Nanobody variants against Leptospira FlaA

The surface this nanobody covers on FlaA, a flagellar assembly protein from Leptospira, is made of strands, loops and a few helical residues. It mixes acidic and basic side chains with hydrophobic patches and exposed backbone, and it includes a stretch near the C-terminus.

Target sequence: MNLKKITICLGFILSFSSLLSLPRPHNPDELGSVQILRSALAMDNHYLLYLVEDFEGERPWDFYRVDSFLAQTQFAASIAKSEAFQEETKLIRESGYPNLENQTSFLLQSYVENPRLDHWEIRPKEPILLPLGMPIQGILWVYSEGHHINLSMGLSQKKSKDLYFDLGTLNFVGWRRLEFRINLPRENTRLIQSMSFPISFASFRLKSLASQKKGEFHLYFDNLCFVIDKRTFSYPGSEVNDTWGNKR

Starting nanobody: QVQLQESGGGLVQPGGSLRLSCAASGFTIRVSMMSWVRQAPGEGREWVSVIDSLVGYTYYVDSVKGRFTIARDNVKNTLYLLMDSLKSDDTAVYYCAKAHVDWDGDLYYYWGQGTQVTVSS

This is the structural model for those sequences.
Amino acid sequence: MNLKKITICLGFILSFSSLLSLPRPHNPDELGSVQILRSALAMDNHYLLYLVEDFEGERPWDFYRVDSFLAQTQFAASIAKSEAFQEETKLIRESGYPNLENQTSFLLQSYVENPRLDHWEIRPKEPILLPLGMPIQGILWVYSEGHHINLSMGLSQKKSKDLYFDLGTLNFVGWRRLEFRINLPRENTRLIQSMSFPISFASFRLKSLASQKKGEFHLYFDNLCFVIDKRTFSYPGSEVNDTWGNKR
Amino acid sequence: QVQLQESGGGLVQPGGSLRLSCAASGFTIRVSMMSWVRQAPGEGREWVSVIDSLVGYTYYVDSVKGRFTIARDNVKNTLYLLMDSLKSDDTAVYYCAKAHVDWDGDLYYYWGQGTQVTVSS
């Protein structure tokens, strides 16, 4: 029995030989990443796994090319996904979304005319408010066909510049779980504690790389999630400075 | 066009119950952050409860925790506030609100007309 490695096993008792022969859990192993998240949520009641967008068609989204030429979007029947996606879907359901069905994914279609210059913006019709608290990690499932296109995501907050996070180049084939750390500047963290300065998801951005082939491409997105650290928020209990009535 | 219409207010004795309703049109409440806000005579507006988008995690000001319940009916596109164990301090005009964040990051609310709740012994 290998007692030295039991403390790493998240409360399970393993035989010594099993611990020595365990697969390397940090190979870009999406299922392993989901199990680490599950364990972290189970051990600490200050974290919230928040499903920002399930792409089931209830929220309108826009897709813009840099020259104002619109690209096509639709909520299409989901392409089959991995065991890791299914396990994360179970985790999301356990985190307060028991009726999540994942029947559709967000299909993005456009074309590349100028690989050196083409850029796109993908945005909801209005920014999506996040729960109060510190967003510390983002998660997005993306289907690609080996595109030389870079993906980034923007968060917005009043009194601060929008912050963009690089999710990398979409030069893979099939579904991938993209996760990224969120390290907000100190001034942004001080502002989060008030509903007057909420953090919002603003947009995704695509940028073509010079090596991208001209022509049509498509992507699918599914299940945009954030991990929120709730220890840093308080709900304001008094005065609201807002527009009266049913206007802005 | 976003519209919000509150109803269900009235006069009630301390310890009584009321259910407020907010019929929404021009947007889908399930994908919106919705809230109840109240304004007592001579005071500013106070957040009472919030339900966030999609799953609908709920938040309450401490003075109403355990007594009030925010809920929504996504089929009827209607928000509710179930108020139990009412106290005289709960007397206020209650507003339904939809959060809107513009592209400069400024947070605005669309408000209804309000419904009066009076708790009087």
């Amino acid at each position: 029995m290998n007692l030295k490695k039991i403390t790493i096993c998240l409360g399970f008792i393993l035989s010594f030989s099993s611990l020595l022969s365990l697969p390397r859990p940090h190979n870009p192993d999406e299922l392993g990443s989901v199990q680490i998240l599950r364990s972290a949520l189970a051990m600490d009641n200050h974290y919230l796994l928040y499903l920002v967008e399930d792409f089931e068609g209830e929220r309108p989204w826009d897709f813009y090319r840099v020259d104002s030429f619109l690209a096509q979007t639709q909520f299409a029947a989901s392409i089959a996904k991995s065991e890791a996606f299914q396990e994360e879907t179970k985790l999301i359901r356990e985190s307060g979304y028991p009726n999540l069905e994942n029947q559709t994914s967000f299909l993005l279609q456009s074309y590349v005319e100028n690989p050196r210059l083409d850029h796109w913006e993908i945005r909801p019709k209005e920014p999506i408010l996040l729960p109060l608290g510190m967003p510390i990690q983002g998660i997005l499932w993306v289907y690609s066909e080996g595109h030389h296109i870079n993906l980034s995501m923007g968060l917005s907050q009043k009194k601060s510049k929008d912050l963009y996070f690089d999710l990398g180049t979409l030069n893979f084939v099939g579904w991938r779980r993209l996760e990224f750390r969120i390290n907000l500047p100190r001034e942004n963290t001080r502002l989060i504690q008030s509903m007057s300065f909420p953090i919002s998801f603003a947009s995704f951005r695509l940028k073509s790389l010079a090596s991208q082939k001209k022509g049509e491409f498509h992507l699918y997105f599914d299940n945009l999630c954030f991990v929120i650290d709730k220890r840093t928020f308080s709900y304001p209990g008094s005065e609201v400075n807002d527009t009266w009535g049913n206007k802005r | 066009q976003v519209q919000l219409q509150e109803s269900g207010g009235g006069l009630v004795q301390p310890g009584g119950s009321l259910r407020l309703s907010c019929a929404a049109s021009g947007f889908t409440i399930r994908v919106s952050m919705m809230s109840w806000v109240r304004q007592a005579p001579g005071e500013g507006r106070e957040w009472v409860s919030v339900i966030d988008s999609l799953v609908g995690y709920t938040y309450y000001v401490d003075s109403v925790k355990g007594r009030f319940t925010i809920a929504r009916d996504n089929v009827k596109n209607t928000l509710y506030l179930l108020m139990d164990s009412l106290k005289s301090d709960d007397t206020a005009v209650y507003y339904c609100a939809k959060a809107h964040v513009d592209w400069d990051g400024d947070l605005y609310y669309y408000w209804g007309q309000g419904t009066q709740v009076t708790v009087s012994s």

Residues are numbered sequentially along each chain, without an antibody numbering scheme. All structures and outcomes here come from computation, and none was measured in the lab. Each round mutates the template, meaning the best design so far, and is judged against it. CDR1, CDR2 and CDR3 are the nanobody's three binding loops.

Q: What does T28R do in CDR1?

A: It is predicted to stabilize the complex, and the variant becomes the template. The binder's Thr28 only grazes the target's Glu58, whereas the longer, positively charged arginine lies against it and forms a salt bridge.

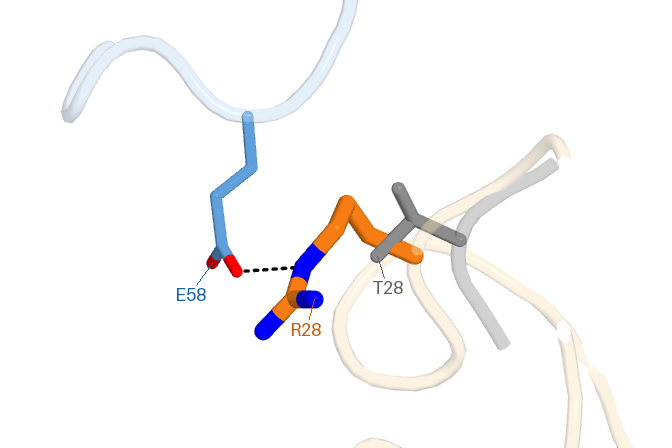
T28R beside target Glu58, with the old side chain in gray, the new one in orange and the target in blue. Here and below, any dashes link polar atoms that lie close in one sampled model; only those that persist from model to model count as bonds in the text.

Q: What happens when R28Y is paired with D52E in CDR2?

A: The pair is predicted to stabilize the complex, and both mutations carry forward. Tyr28 gives up the salt bridge but still rests against target Glu58, while binder position 52 trades contact with target Tyr50 for Pro131. The target's Tyr97 gains a hydrogen bond from binder Arg30 and loses touch with binder Val55. Neither mutation can be credited alone.

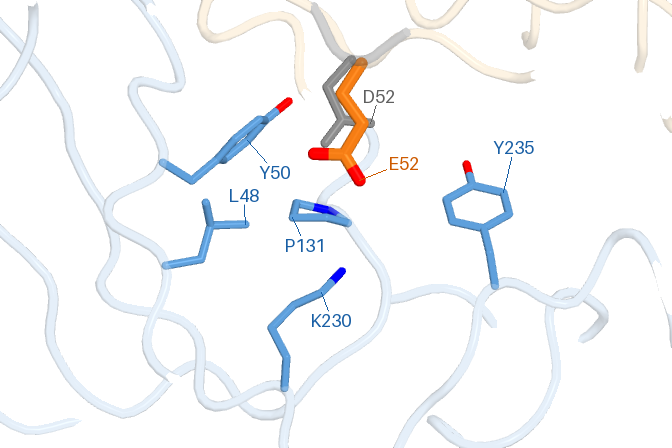
D52E with target Tyr50, Pro131, Lys230 and Tyr235.

Q: How does Y59H fare in CDR2?

A: Predicted stability is about the same, so the template stays. Histidine keeps the tyrosine's contact with target Tyr235 but loses its hydrogen bond to target Lys230, which suggests that this bond adds little.

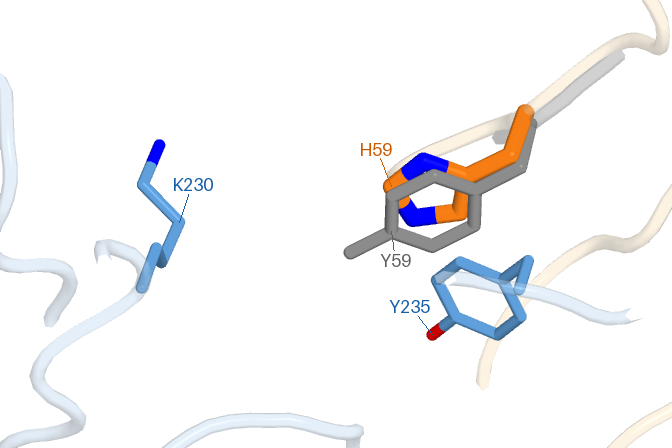
Y59H with target Lys230 and Tyr235.

Q: What about L54N in CDR2 with W103Y in CDR3?

A: Together they are predicted to destabilize the complex and are dropped. The binder's Leu54 nestles against target Leu51, Val52, Glu53 and Tyr97. Asparagine keeps only the last of these packing contacts and hydrogen bonds to the backbone of the first two.

At binder position 103, tyrosine keeps tryptophan's contacts with target Arg123, Glu126, Pro127 and Ala202, but bonds to the backbone of Pro124 and Ala202 instead of Lys125. The whole nanobody also shifts. Losing leucine's hydrophobic packing is a plausible cost, though this round does not isolate it.

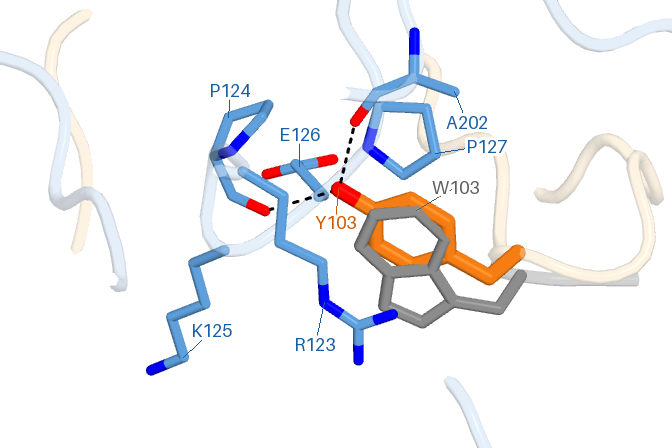
W103Y with target Arg123 through Pro127 and Ala202.

Q: What follows from V31W in CDR1 plus W103S?

A: This combination is predicted to destabilize the complex greatly, and neither mutation is kept. The variant cannot be placed reliably, so its contacts are unknown. In the template, Val31 fits against target Glu58 and Arg59. Tryptophan may be too bulky there, and serine at binder position 103 would remove a broad contact surface.

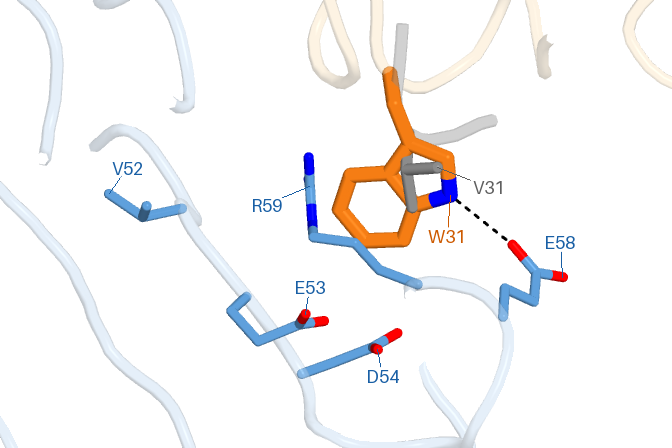
V31W with target Asp54, Glu58 and Arg59.

Q: What is the effect of V101D in CDR3?

A: It is predicted to destabilize the complex severely, so valine stays. Val101 touches the target's nonpolar Pro127 and Leu129. Aspartate loses the leucine contact and gains a hydrogen bond to target Ser200, probably poor compensation for burying a charge in a greasy patch. The binder's Arg30 and Tyr57 also lose hydrogen bonds.

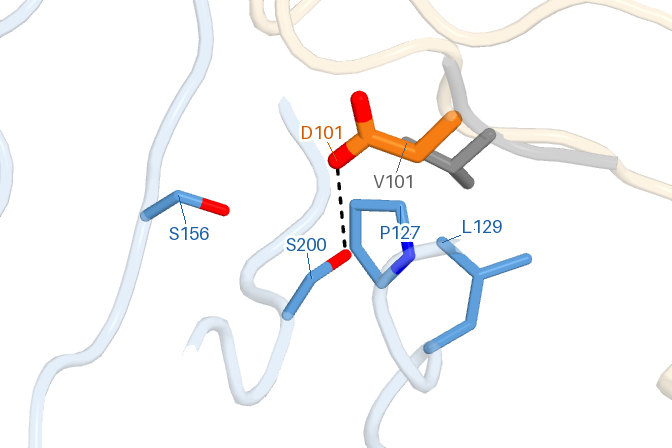
V101D with target Pro127, Leu129 and Ser200.

Q: How does W103Y do alongside V55N in CDR2?

A: The predicted effect is neutral, and the template is unchanged. Binder position 55 keeps target Tyr50 and exchanges Leu51 and Gly96 for Tyr97, while Tyr103 makes the same contacts as in its earlier pairing. Its tolerance here points toward L54N as the liability in that round.

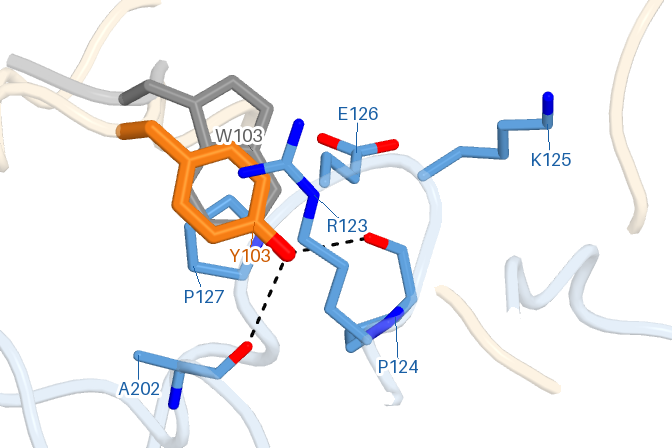
W103Y with target Pro124, Lys125, Glu126 and Ala202.

Q: What comes of V55P with L107E in CDR3?

A: A large destabilization is predicted, with no dependable binding orientation, and both are discarded. Proline may distort CDR2, and glutamate puts a charge where the binder's Leu107 meets the target's hydrophobic Met195. Either or both could be responsible.

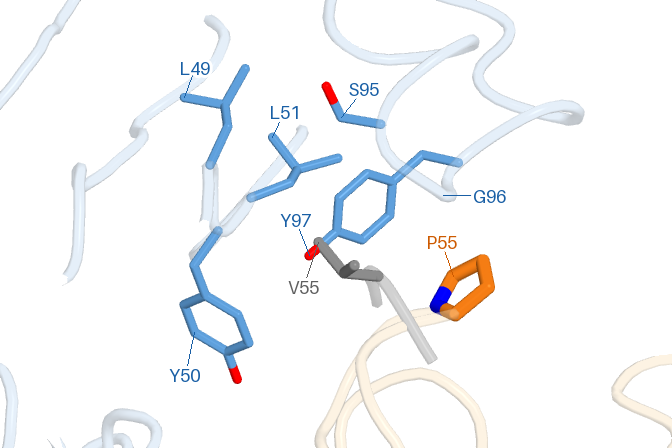
V55P with target Tyr50, Leu51 and Gly96.

Q: And R30H in CDR1 with D104R in CDR3?

A: These are predicted to destabilize the complex sharply and are not kept. No trustworthy model of the complex emerges. The binder's Arg30 forms salt bridges with target Asp54 and Glu58, which a shorter, mostly neutral histidine is unlikely to replace. D104R could also bring a positive charge near target Lys158.

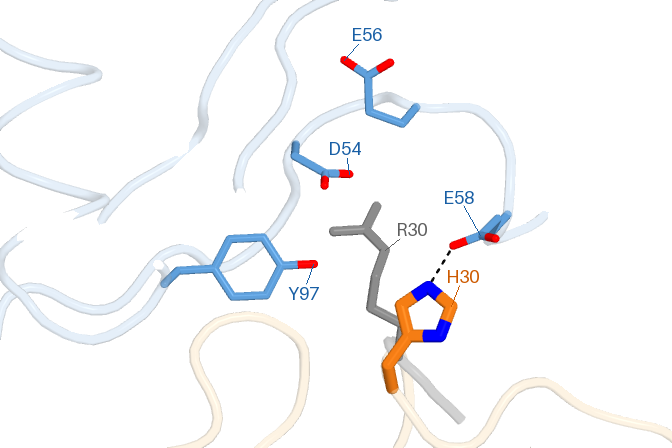
R30H with target Asp54, Glu56, Glu58 and Tyr97.

Q: What does Y57R do in CDR2?

A: It leaves predicted stability roughly level, and tyrosine remains. Tyr57 contacts target Leu48 and hydrogen bonds to the backbone of target Ser95. Arginine loses both and sits near the like charge of target Lys230. The contacts do not explain why this is tolerated.

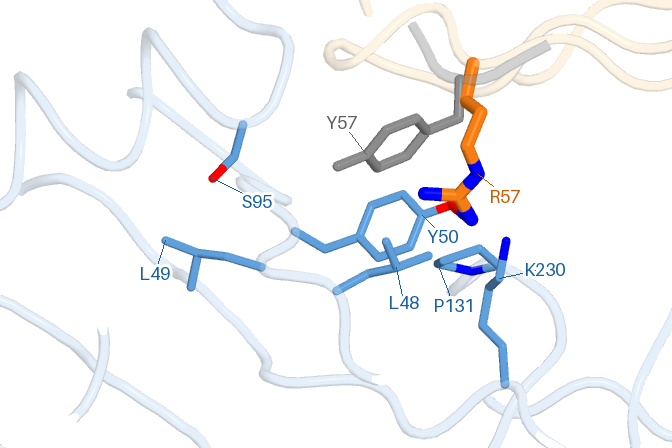
Y57R with target Leu48, Ser95 and Lys230.

Q: How do V55S and W103R perform together?

A: They are predicted to stabilize the complex, and both enter the template. The small, polar Ser55 touches target Tyr97 in place of Tyr50, Leu51 and Gly96. Arg103 lies along target Arg123 and Pro127, despite the former's positive charge, and hydrogen bonds to the target backbone at Pro124 and Ala202. Tyrosine reaches the same backbone groups without a gain, so these bonds alone are an unconvincing explanation.

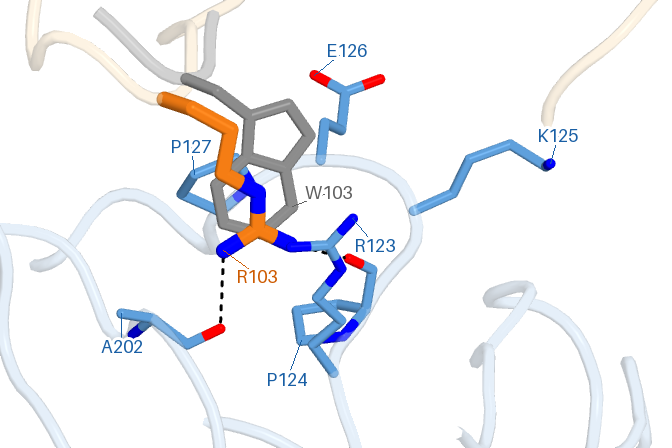
W103R with target Arg123, Pro124, Pro127 and Ala202.

Q: What happens with E52T in CDR2 and A99W in CDR3?

A: The two are predicted to stabilize the complex and are carried forward. The binder's Ala99 scarcely reaches the target, but tryptophan spans target Leu129, Met195 and Tyr235. Thr52 gives up glutamate's hydrogen bond to that tyrosine and settles against target Tyr50. Filling a hydrophobic space is a likely benefit, although the two effects cannot be separated.

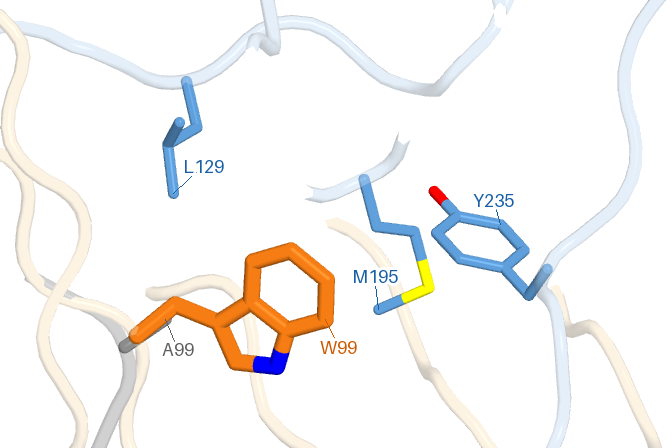
A99W with target Leu129, Met195 and Tyr235.

Q: What about V31L combined with Y57F?

A: No appreciable change is predicted, so the template stands. Leucine still contacts target Glu58 and Arg59, and phenylalanine keeps the ring's contacts with target Leu48, Tyr50, Ser95 and Tyr97. Hydrogen bonds to target Arg59, Leu49 and Ser95 disappear, suggesting that they are dispensable here.

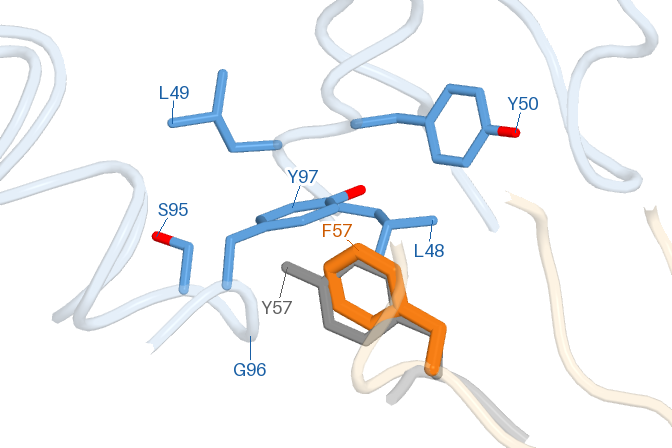
Y57F with target Leu48, Leu49, Tyr50, Ser95 and Tyr97.

Q: What does the reversion R103W do?

A: Predicted stability holds steady, and arginine stays. Tryptophan recovers its packing against target Glu126 and Ala202 and its bond to the Lys125 backbone. The two side chains appear interchangeable, hinting that V55S drives the earlier gain, though the template has changed since then.

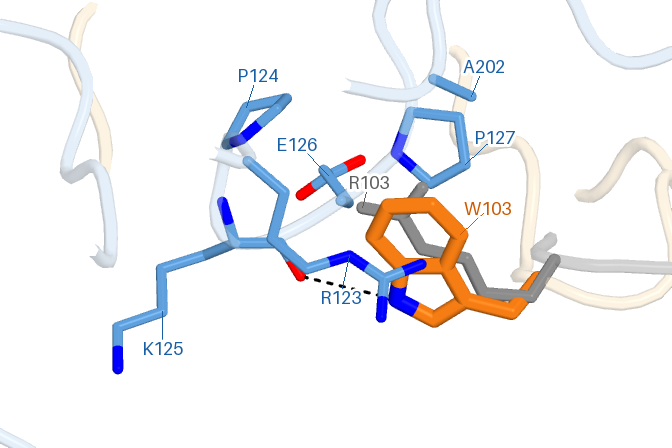
R103W with target Arg123, Lys125, Glu126 and Ala202.

Q: How does S53I fare in CDR2?

A: It is predicted to stabilize the complex and joins the template. The binder's Ser53 hydrogen bonds to target Tyr50, while isoleucine loses that bonding and only brushes target residues such as Tyr50, Val52, Ile128 and Leu129. Elsewhere, the binder's framework Trp47 gains contact with target Trp244. A nonpolar side chain may suit these surroundings, but the contacts give no clear explanation.

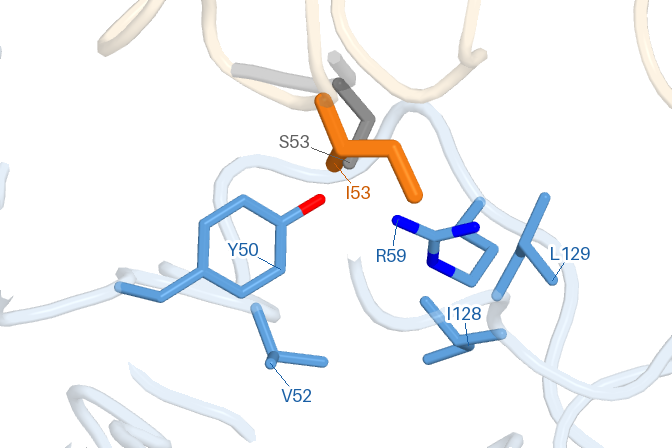
S53I with target Tyr50, Val52, Ile128 and Leu129.

Q: What is the effect of D106L in CDR3?

A: The complex is predicted to be about as stable as before, so aspartate is retained. Leucine keeps contact with target Lys158 but cannot form the salt bridge. That charge pair may be worth little, as is common where water competes for both partners.

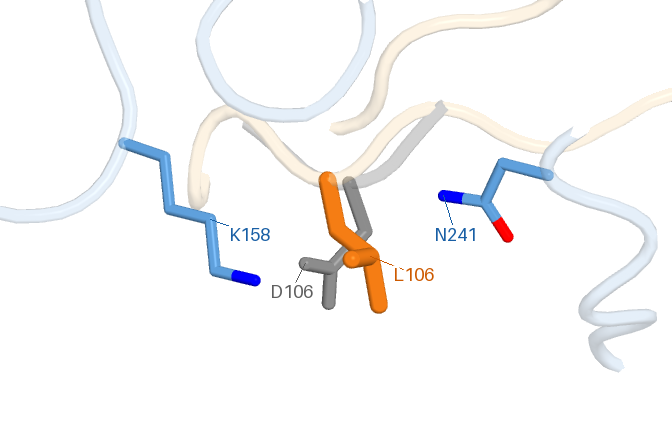
D106L with target Lys158 and Asn241.

Q: What comes of G56V in CDR2 with Y108W in CDR3?

A: The prediction is essentially unchanged, and neither is adopted. Val56 adds contacts with target Gly96 and Pro98, plus a backbone hydrogen bond to the glycine. Trp108 leans on target Lys247 just as tyrosine does. Extra contacts do not always make a better design.

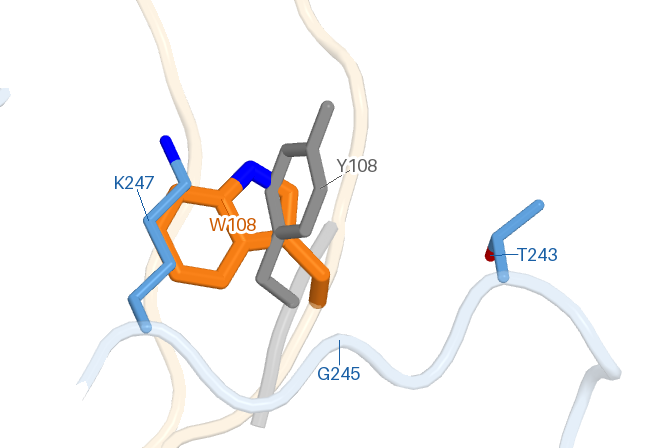
Y108W with target Thr243, Gly245 and Lys247.

The best design in the series is the template as it stands after S53I. It differs from the start by T28Y, D52T, S53I, V55S, A99W and W103R, and it is predicted to form a far more stable complex, with a confidently modelled interface.

Final nanobody: QVQLQESGGGLVQPGGSLRLSCAASGFYIRVSMMSWVRQAPGEGREWVSVITILSGYTYYVDSVKGRFTIARDNVKNTLYLLMDSLKSDDTAVYYCAKWHVDRDGDLYYYWGQGTQVTVSS

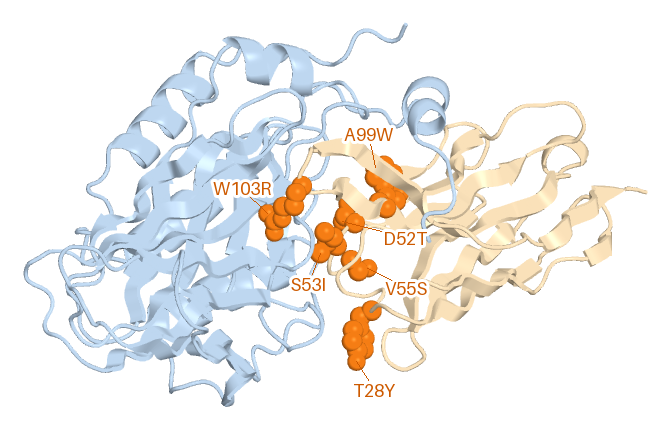
The final complex, with FlaA in pale blue, the nanobody in pale orange and the side chains that differ from the start as orange spheres.

Against FlaA, the predictions favor a hydrophobic center, with binder Val101 against target Pro127 and Leu129 and, probably, a large aromatic at position 99 reaching target Met195 and Tyr235. In CDR2 they favor nonpolar Ile53 and Leu54, flanked by small residues at 52 and 55. Around this center, the best design sets Tyr28 and Arg30 by target Glu58, pairs Lys98 with target Glu126, and lays framework tryptophans against target Trp244, although the last two features are never varied.

Binder position 103 accepts a large side chain that can hydrogen bond to the target backbone, and positions 57, 59 and 106 tolerate the substitutions tried. The clearest thing to avoid is a negative charge at 101. Paired mutations also argue, less directly, against losing Arg30, placing a very bulky residue at 31, making 54 polar, putting proline at 55, shrinking 103 to serine, or making 107 acidic.